Scientist: The target is guanylate kinase from Leptospira.

Target sequence: MSAKLFVLSSVAGGGKSTLIDRIREKHPEIAFSISCTTRPPRPGDQEGVTYFFLTNEAFERGIQEGEFLEWARVHDFYYGTPRKYIEDCLSKDRSVIMDLDVQGAALVKEKLKEIAVTIFILPPSEVEWEKRLRGRGTDSEESIATRIRNGKLELARKNEFQYIIVNDDLEKAVAKLEHILLSGSKP

Starting minibinder sequence: QRDSQYVEAAKQFLEGFAEGLSNEEALRVLNRIAKPANSPEVRERMLRYLRENYPELAEAFEAAQ

Structure prediction before any mutation:
């Protein structure tokens, strides 16, 4: 089977990172591409785990030298995928998982066509999703409302994806994702 | 192992940028990858990888300790 880029998107609270962690533990042969960003680290971020955190100058030099497979400016910050790592993995017939937002997923799919396999991780219901967002208890009502608004915009784009996995039962969601990864997206 | 994940992150970063990084930029990221480990074993494994593949960077990484 030819190597693929598996592009996962979700909404905040959709459980994507837990799912990815489980897959990476079970399938270390599948690579994971860590994105670069110029935004400052937030609580919960870790260099070389969530992102590589670059200065604007380093990122802009990378753009000029063609170092990114895809990149975008989102509000005040750049996000991008290192090109060489992806190319090296594919050249060795090694598939790669990417954790991108819906905009990044669309860019990768347009560029790489059949090599890219897009997967949306859907929470089991909008009610359960909103409940998960509110359940942290430390966020202001304004912050929660913003996340809900942004998440609804992302949920509206779920049908742009080749696969949708409902993340209700973690083990069932892992099994569905595993099936897609191992079958190479083609039955 | 967590120790190999830090070395693998460093490898992904350095190998992902063909010509675009200064040693200063690279060192900044490498130190931030290594910092959460707080482990002499992780530091020694990273240094071994750097000596074999990026000797000038290895000298800078070691000197920053």
């Amino acid at each position: 089977m030819s190597a693929k880029l598996f592009v996962l998107s979700s909404v905040a609270g959709g459980g994507k990172s837990t799912l990815i962690d489980r897959i990476r533990e079970k399938h270390p042969e599948i690579a994971f591409s860590i994105s670069c960003t110029t935004r400052p680290p937030r609580p919960g971020d870790q260099e070389g785990v969530t992102y590589f955190f670059l200065t604007n100058e380093a990122f802009e030099r990378g753009i000029q030298e063609g170092e990114f497979l895809e990149w975008a400016r989102v509000h005040d910050f750049y996000y991008g995928t290192p090109r060489k790592y992806i190319e090296d993995c594919l050249s060795k017939d090694r598939s790669v998982i990417m954790d991108l937002d819906v905009q990044g997923a669309a860019l990768v799919k347009e560029k790489l066509k059949e090599i890219a396999v897009t997967i949306f991780i859907l929470p089991p219901s909008e009610v359960e999703w909103e409940k998960r967002l509110r359940g942290r208890g430390t966020d202001s009502e304004e912050s929660i409302a913003t996340r809900i608004r942004n998440g609804k915009l992302e949920l509206a784009r779920k049908n742009e994806f080749q696969y949708i996995i409902v993340n209700d039962d973690l083990e069932k969601a892992v099994a569905k994702l595993e099936h897609i990864l191992l079958s190479g997206s083609k039955p | 192992q967590r120790d190999s994940q830090y070395v693998e992150a460093a490898k992904q970063f350095l190998e992902g940028f063909a010509e675009g990084l200064s040693n200063e930029e690279a060192l900044r990221v490498l130190n931030r990858i290594a910092k959460p480990a707080n482990s002499p074993e992780v530091r020694e494994r990273m240094l071994r990888y750097l000596r074999e593949n990026y000797p000038e960077l290895a000298e800078a990484f070691e000197a920053a300790q």

All structures and binding outcomes here are computed predictions, not measurements.

The first round makes Leu21→Tyr in a binder loop, where leucine has no stable contact with the target. How does it fare against its parent, the starting design?

Colleague: It is predicted to fare worse, so the parent stays. Tyrosine reaches target Leu54 and Ala58, but binder Phe13 leaves Leu54, and binder Gly20 loses its backbone hydrogen bond to target Glu67. Fitting the larger ring may unsettle its neighbours.

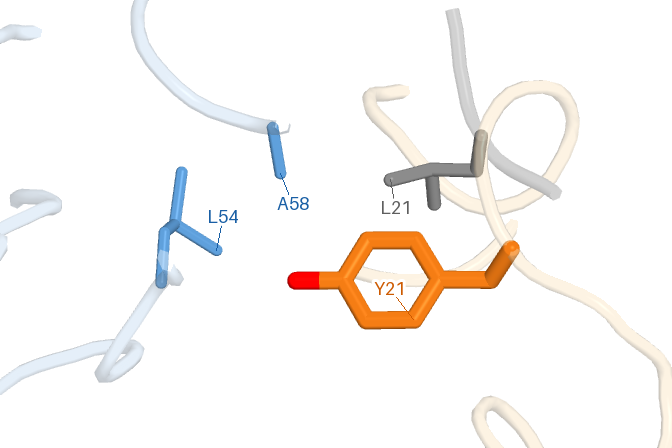
Leu21→Tyr, with the old side chain in gray, the new one in orange, and target Leu54 and Ala58 in blue. Throughout, dashed lines are the polar contacts of just the one model drawn; a bond that most other predictions lack is treated as absent in the text.

Scientist: Round two pairs Gly16→Ser and Gly20→Thr in the binder's first helix. Gly16 grazes target Glu67, Pro82, Lys84 and Tyr85, while Gly20's backbone hydrogen-bonds to target Arg61 and Glu67. How does binding shift, if at all?

Colleague: Predicted binding shifts upward, and this becomes the parent. Ser16 grazes the same residues. Thr20 keeps the backbone bond to target Arg61, rests against that residue, and hydrogen-bonds to Glu65 and Glu67. A hydroxyl plausibly suits those carboxylates, though this round cannot separate the substitutions.

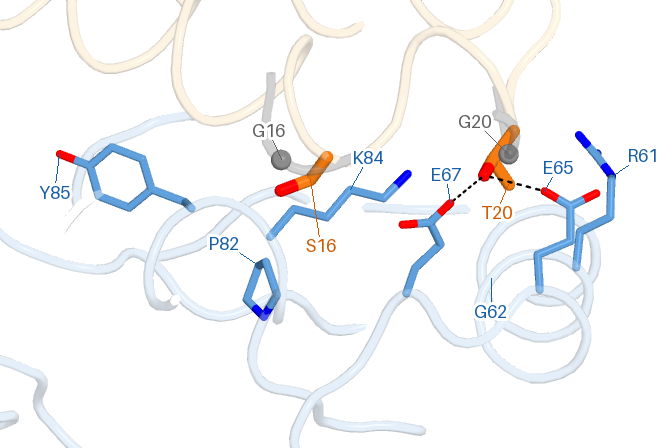
Gly16→Ser and Gly20→Thr, with target Arg61, Glu65, Glu67, Pro82, Lys84 and Tyr85.

Scientist: Round three combines Phe13→Val, in the first helix, with Leu21→Tyr. Phe13 lies against target Phe52, and Leu21 now touches target Ala58. What do you predict for engagement?

Colleague: Probably far weaker engagement, so neither is kept. Val13 still meets target Phe52 and Tyr21 meets Leu54, but binder Thr20 loses its bonds to target Glu65 and Glu67. Binder Glu19 also comes close to the like-charged Glu67. Either substitution could be responsible.

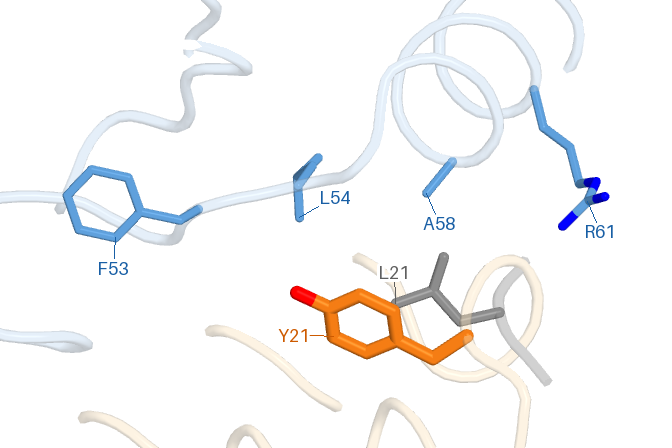
Leu21→Tyr, with target Phe53, Leu54, Ala58 and Arg61.

Scientist: Round four makes Leu21→Tyr alone, replacing the leucine on target Ala58. How does that fare?

Colleague: It fares worse in the prediction and is dropped. Tyrosine contacts target Leu54 and Ala58 and hydrogen-bonds to the Ala58 backbone. However, binder Phe17 loses target Leu54, and binder Thr20 loses its bond to Glu65. The steeper fall in round three suggests that Val13 carries a cost of its own.

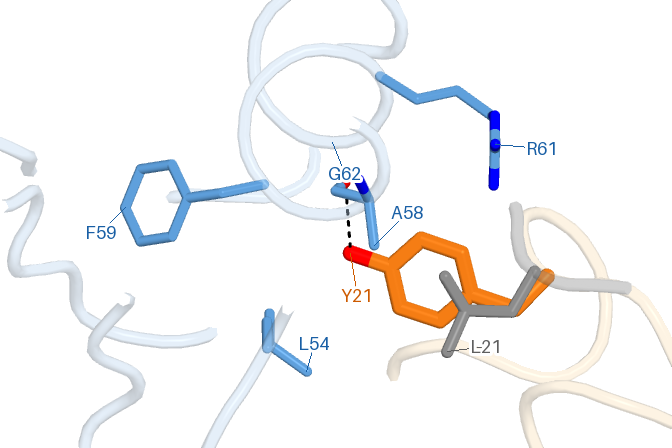
Leu21→Tyr, with target Leu54, Ala58, Phe59, Arg61 and Gly62.

Scientist: Round five is Thr20→Trp, replacing the threonine bonded to target Arg61, Glu65 and Glu67. Does binding shift?

Colleague: Predicted binding hardly shifts, and Thr20 stays. Tryptophan retains the backbone bond to target Arg61 and spreads across Ala58, Arg61, Gly62 and Glu67. Its broad surface may compensate for the lost hydrogen bonds to the glutamates.

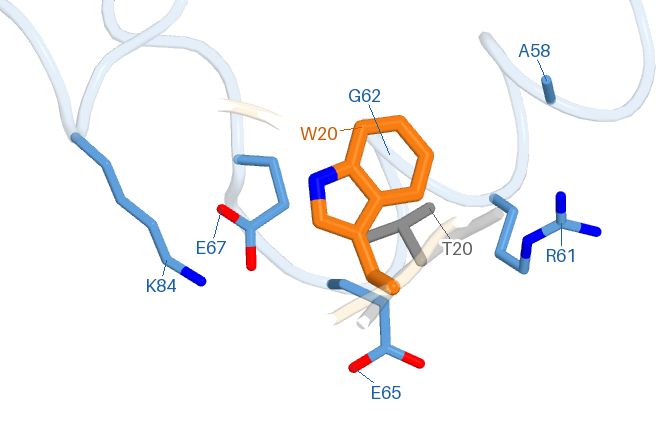
Thr20→Trp, with target Ala58, Arg61, Gly62, Glu65 and Glu67.

Scientist: Round six, Thr20→Gly, removes that same side chain from among target Arg61, Glu65 and Glu67. What is the expected consequence?

Colleague: Weaker engagement is expected, so the parent stands. At this position, only the backbone bond to target Arg61 survives. Since binder Ser16 is still present, Thr20 itself appears to matter. Glycine offers neither threonine's hydroxyl nor tryptophan's surface.

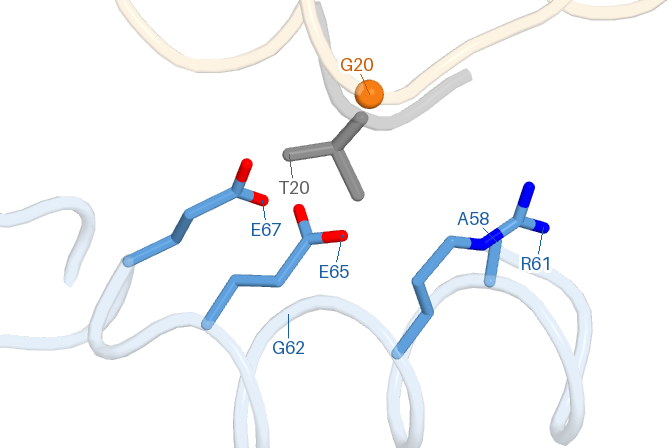
Thr20→Gly, with target Ala58, Arg61, Gly62, Glu65 and Glu67.

Scientist: Round seven makes Gln12→Ile in the first helix. Glutamine hydrogen-bonds to the backbone of target Phe32 and Ile34, and touches Ser33, Ile34, Phe52 and Tyr85. How does the variant fare?

Colleague: About equally, by prediction, and Gln12 is retained. Isoleucine keeps only the contacts with target Phe52 and Tyr85. A nonpolar side chain against those rings may offset the missing hydrogen bonds, whose formation requires polar groups to shed water.

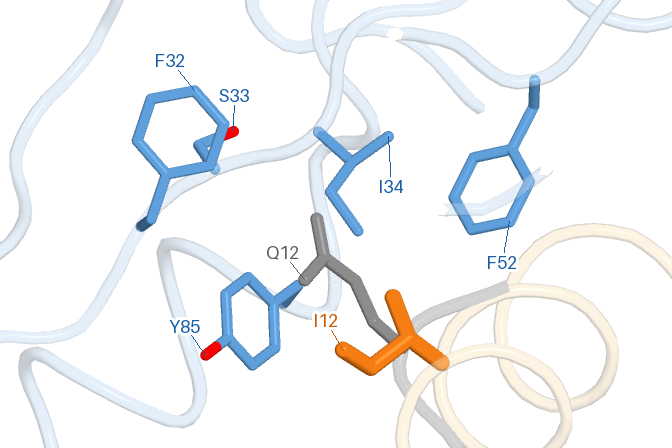
Gln12→Ile, with target Phe32, Ser33, Ile34, Phe52 and Tyr85.

Scientist: Round eight is Lys11→Glu, at a first-helix position with no persistent target contact. Is there any shift in binding?

Colleague: Computed binding shifts upward, making this the parent. Glu11 has no persistent contact either, and binder Glu8 loses a hydrogen bond to target Tyr85 and a salt bridge to Arg94. The contacts do not explain the gain.

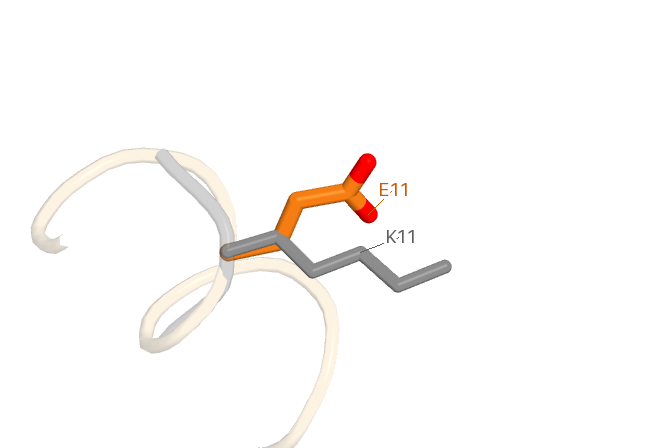
Lys11→Glu, with no target residue near enough to draw.

Scientist: Round nine makes Gln5→Arg early in the first helix, where glutamine just brushes target Val49. What happens to engagement?

Colleague: Probably no change, according to the prediction, so Gln5 stays. Arginine forms a salt bridge with target Asp21 but also lies against the positively charged Arg24. Attraction and repulsion may roughly cancel.

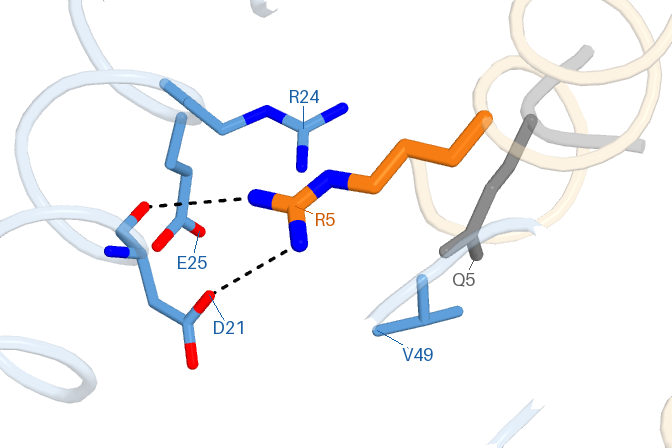
Gln5→Arg, with target Asp21, Arg24, Glu25 and Val49.

Scientist: Round ten combines Tyr6→Phe and Phe17→Gln in that helix. Tyr6 skims target Gln46, while Phe17 nestles among target Cys36, Leu54, Glu67, Phe68 and Pro82. How does the pair fare?

Colleague: It is predicted to fare far worse, and both are discarded. Phe6 still skims target Gln46, but Gln17 makes only glancing contacts, and binder Thr20 loses its bonds to target Glu65 and Glu67. Removing an aromatic ring from a largely nonpolar patch is the likelier cause, although neither substitution is tested alone.

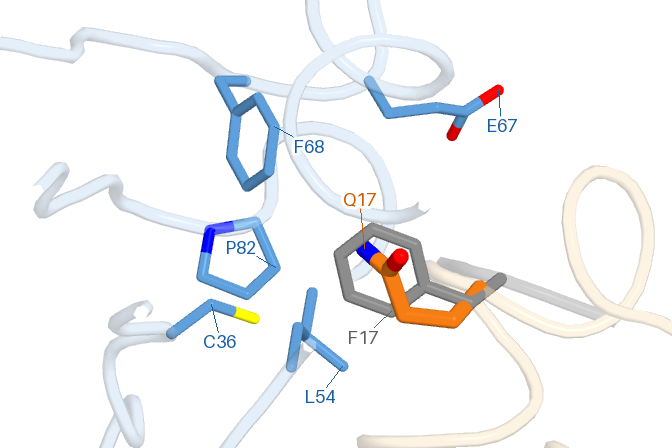
Phe17→Gln, with target Cys36, Leu54, Glu67, Phe68 and Pro82.

Scientist: Round eleven tries Leu21→Tyr on the parent carrying Glu11, where leucine still touches target Ala58. How does binding shift?

Colleague: Modelled binding shifts downward, so Leu21 remains. Tyrosine again meets target Leu54 and Ala58 and bonds to the Ala58 backbone, while binder Phe17 loses Leu54 and binder Thr20 loses its bond to target Glu65. The ring seems to gain contacts at its neighbours' expense.

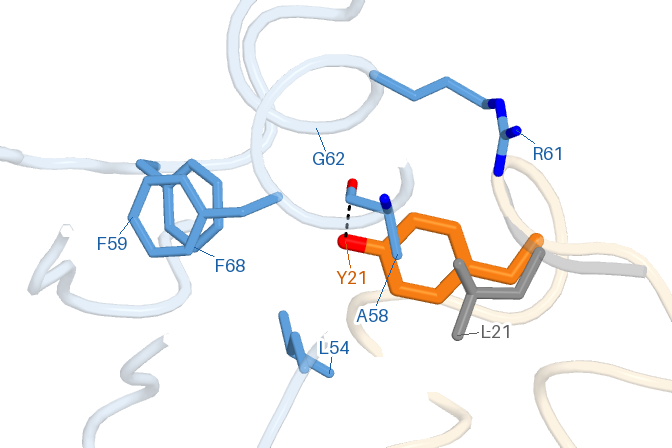
Leu21→Tyr, with target Leu54, Ala58, Phe59, Arg61, Gly62 and Phe68.

Scientist: Round twelve applies Thr20→Gly to this parent. Threonine rests against target Arg61 and Glu67, and hydrogen-bonds to them and to Glu65. What is your prediction?

Colleague: Probably much weaker engagement, so Thr20 stays. Glycine again keeps only the backbone bond to target Arg61. No contacts are lost elsewhere, which points to the missing side chain, perhaps compounded by glycine's flexibility at the helix end.

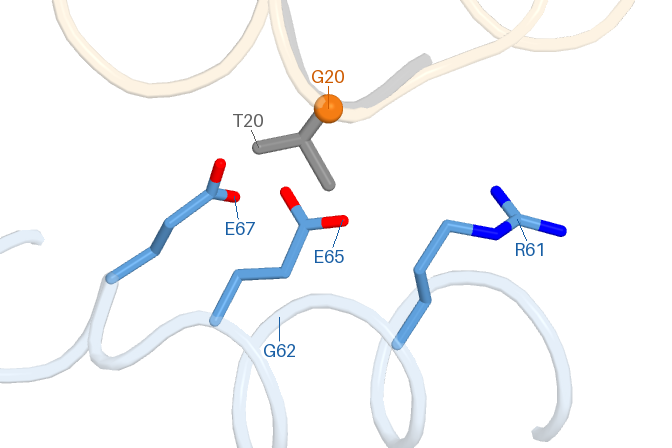
Thr20→Gly, with target Arg61, Gly62, Glu65 and Glu67.

Scientist: Round thirteen makes Glu19→Asp late in the first helix, where glutamate lightly touches target Glu65 and Lys84. How does it fare?

Colleague: It is computed to fare about equally, and the parent is unchanged. Aspartate makes the same faint contacts. Shortening a loosely engaged side chain while keeping its charge probably alters little.

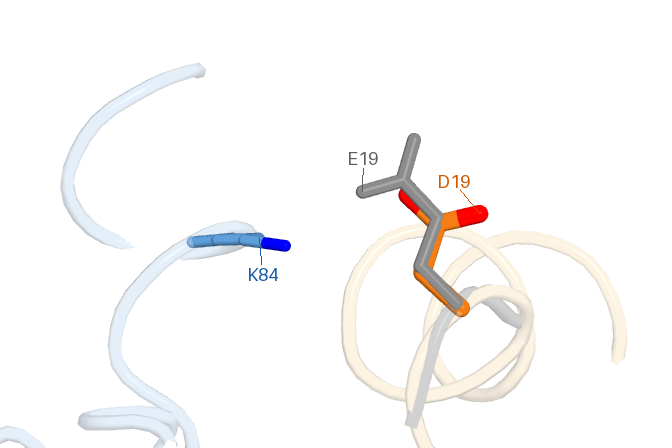
Glu19→Asp, with target Lys84.

Scientist: Round fourteen is Pro36→Val in the binder's second helix, where proline sits against target Gln46. Does binding shift?

Colleague: It shifts upward in the prediction, and Val36 joins the parent. Valine also sits against target Gln46. Elsewhere, binder Gln1 bonds to the backbone of target Arg24 and touches Glu25, and binder Tyr6 meets target Val49, though binder Phe17 loses target Leu54. Valine restores the backbone amide hydrogen that proline lacks, so the helix may settle better, but the local contact does not explain the gain.

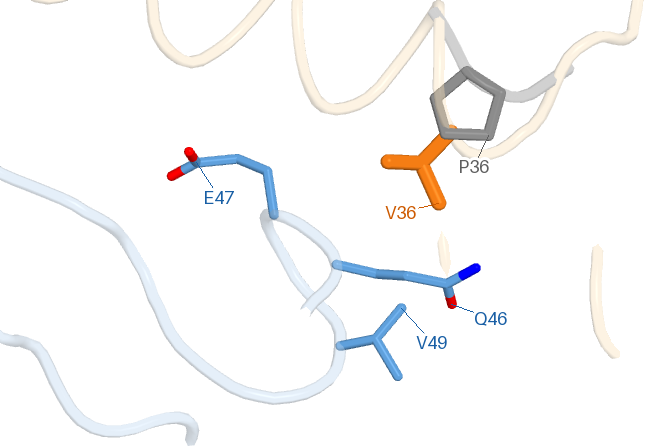
Pro36→Val, with target Gln46, Glu47 and Val49.

Scientist: Round fifteen makes Glu15→Ala in the first helix. Glutamate lies against target Tyr85 and Asp88, close to the latter's negative charge. What follows for engagement?

Colleague: Essentially no change is predicted, so Glu15 stays. Alanine merely grazes target Lys84. Relief from charge repulsion may be balanced by the lost packing.

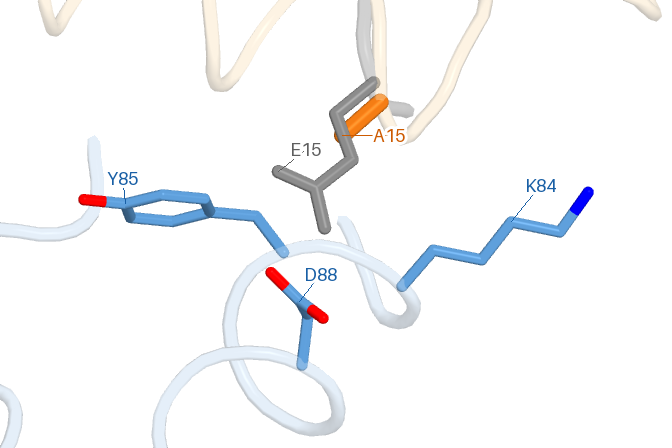
Glu15→Ala, with target Lys84, Tyr85 and Asp88.

Scientist: Round sixteen returns to Glu19→Asp, with the parent's glutamate now forming a salt bridge to target Lys84. How does it fare here?

Colleague: About equally again in the prediction, and Glu19 is kept. The shorter aspartate scarcely reaches target Lys84, and the bridge disappears. That bridge may be worth little, as is common for charge pairs competing with water.

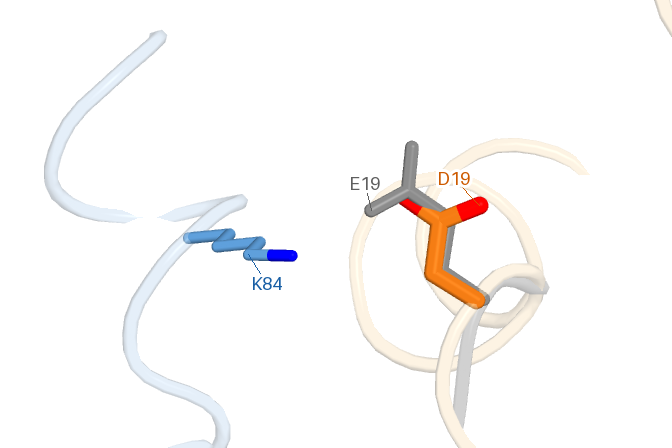
Glu19→Asp, shown beside target Lys84.

Scientist: Round seventeen is Tyr6→Ile in the first helix, where tyrosine now leans on target Val49. How does binding shift, if at all?

Colleague: Predicted binding doesn't appreciably shift, and Tyr6 stays. Isoleucine has no lasting target contact, while binder Ile33 trades target Gly48 for Phe52. The tyrosine's contact appears dispensable.

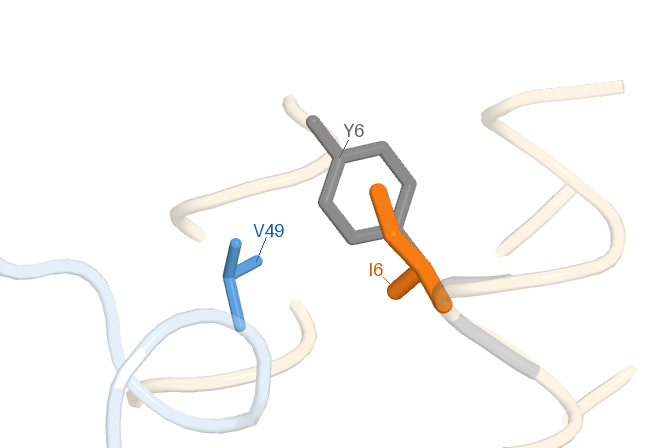
Tyr6→Ile, with target Val49.

Scientist: Round eighteen makes Ala9→Arg in the first helix, where alanine fits against target Gly48 and Phe52. What consequence do you predict?

Colleague: Probably far weaker engagement, so Ala9 stays. Arginine hydrogen-bonds to the backbone of target Gly48 and contacts Gly48 and Val49, but no longer Phe52. Binder Gln1 and Gln5 also lose target Arg24. A long, charged side chain may not fit where a methyl group sat without displacing the helix.

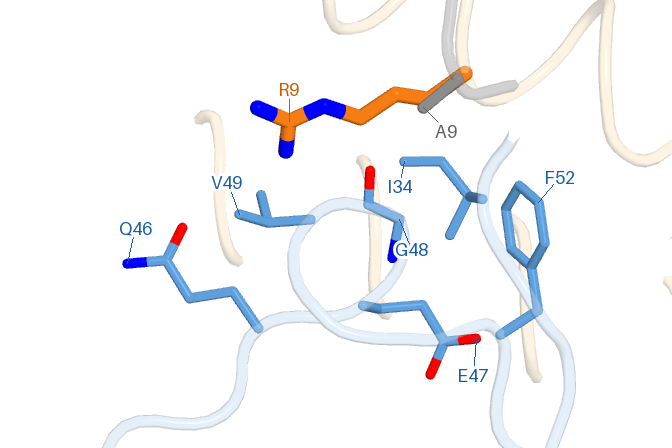
Ala9→Arg, with target Ile34, Gln46, Glu47, Gly48, Val49 and Phe52.

Scientist: Which design comes out best overall?

Colleague: The parent from round fourteen, carrying Lys11→Glu, Gly16→Ser, Gly20→Thr and Pro36→Val. It is predicted to bind far better than the starting design, and its interface is modelled with confidence.

Final sequence: QRDSQYVEAAEQFLESFAETLSNEEALRVLNRIAKVANSPEVRERMLRYLRENYPELAEAFEAAQ

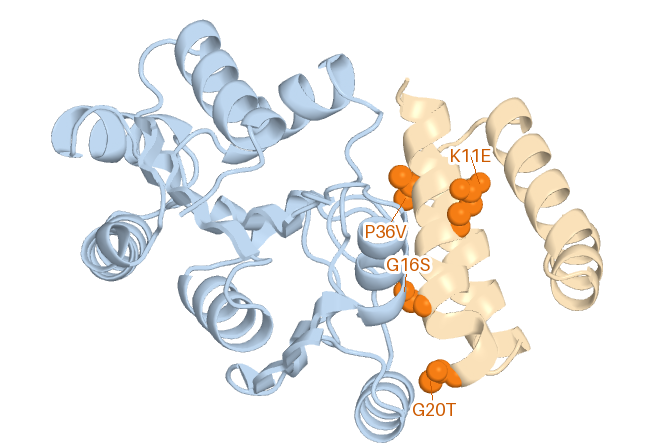
The whole final complex, with the target in pale blue, the binder in pale orange, and side chains that differ from the start as orange spheres.

Scientist: What does this target want from a binder?

Colleague: The predictions favor a first helix with a small residue at position 9, against target Gly48 and Phe52. They also appear to favor aromatic rings at binder positions 13 and 17, the former on target Phe52 and the latter among Cys36, Phe68 and Pro82, though that evidence comes from paired substitutions. Binder position 20 does best with a side chain that engages the target around Arg61 and Glu67, whether through threonine's hydrogen bonds or tryptophan's surface. Position 12 accepts glutamine or isoleucine against target Phe52 and Tyr85.

In the second helix, binder Glu25 pairs with target Arg61, and binder Val29, Arg32 and Ile33 gather around target Glu47, although no substitution tests them. Valine is favored over proline at binder position 36, and glutamate over lysine at 11, for reasons the contacts leave open. Positions 5, 6, 15 and 19 tolerate the single substitutions tried.

The predictions argue against arginine at binder position 9, glycine at 20 and tyrosine at 21, and probably against valine at 13 and glutamine at 17. Above all, they discourage adding bulk for a new contact when it costs the neighbouring residues theirs.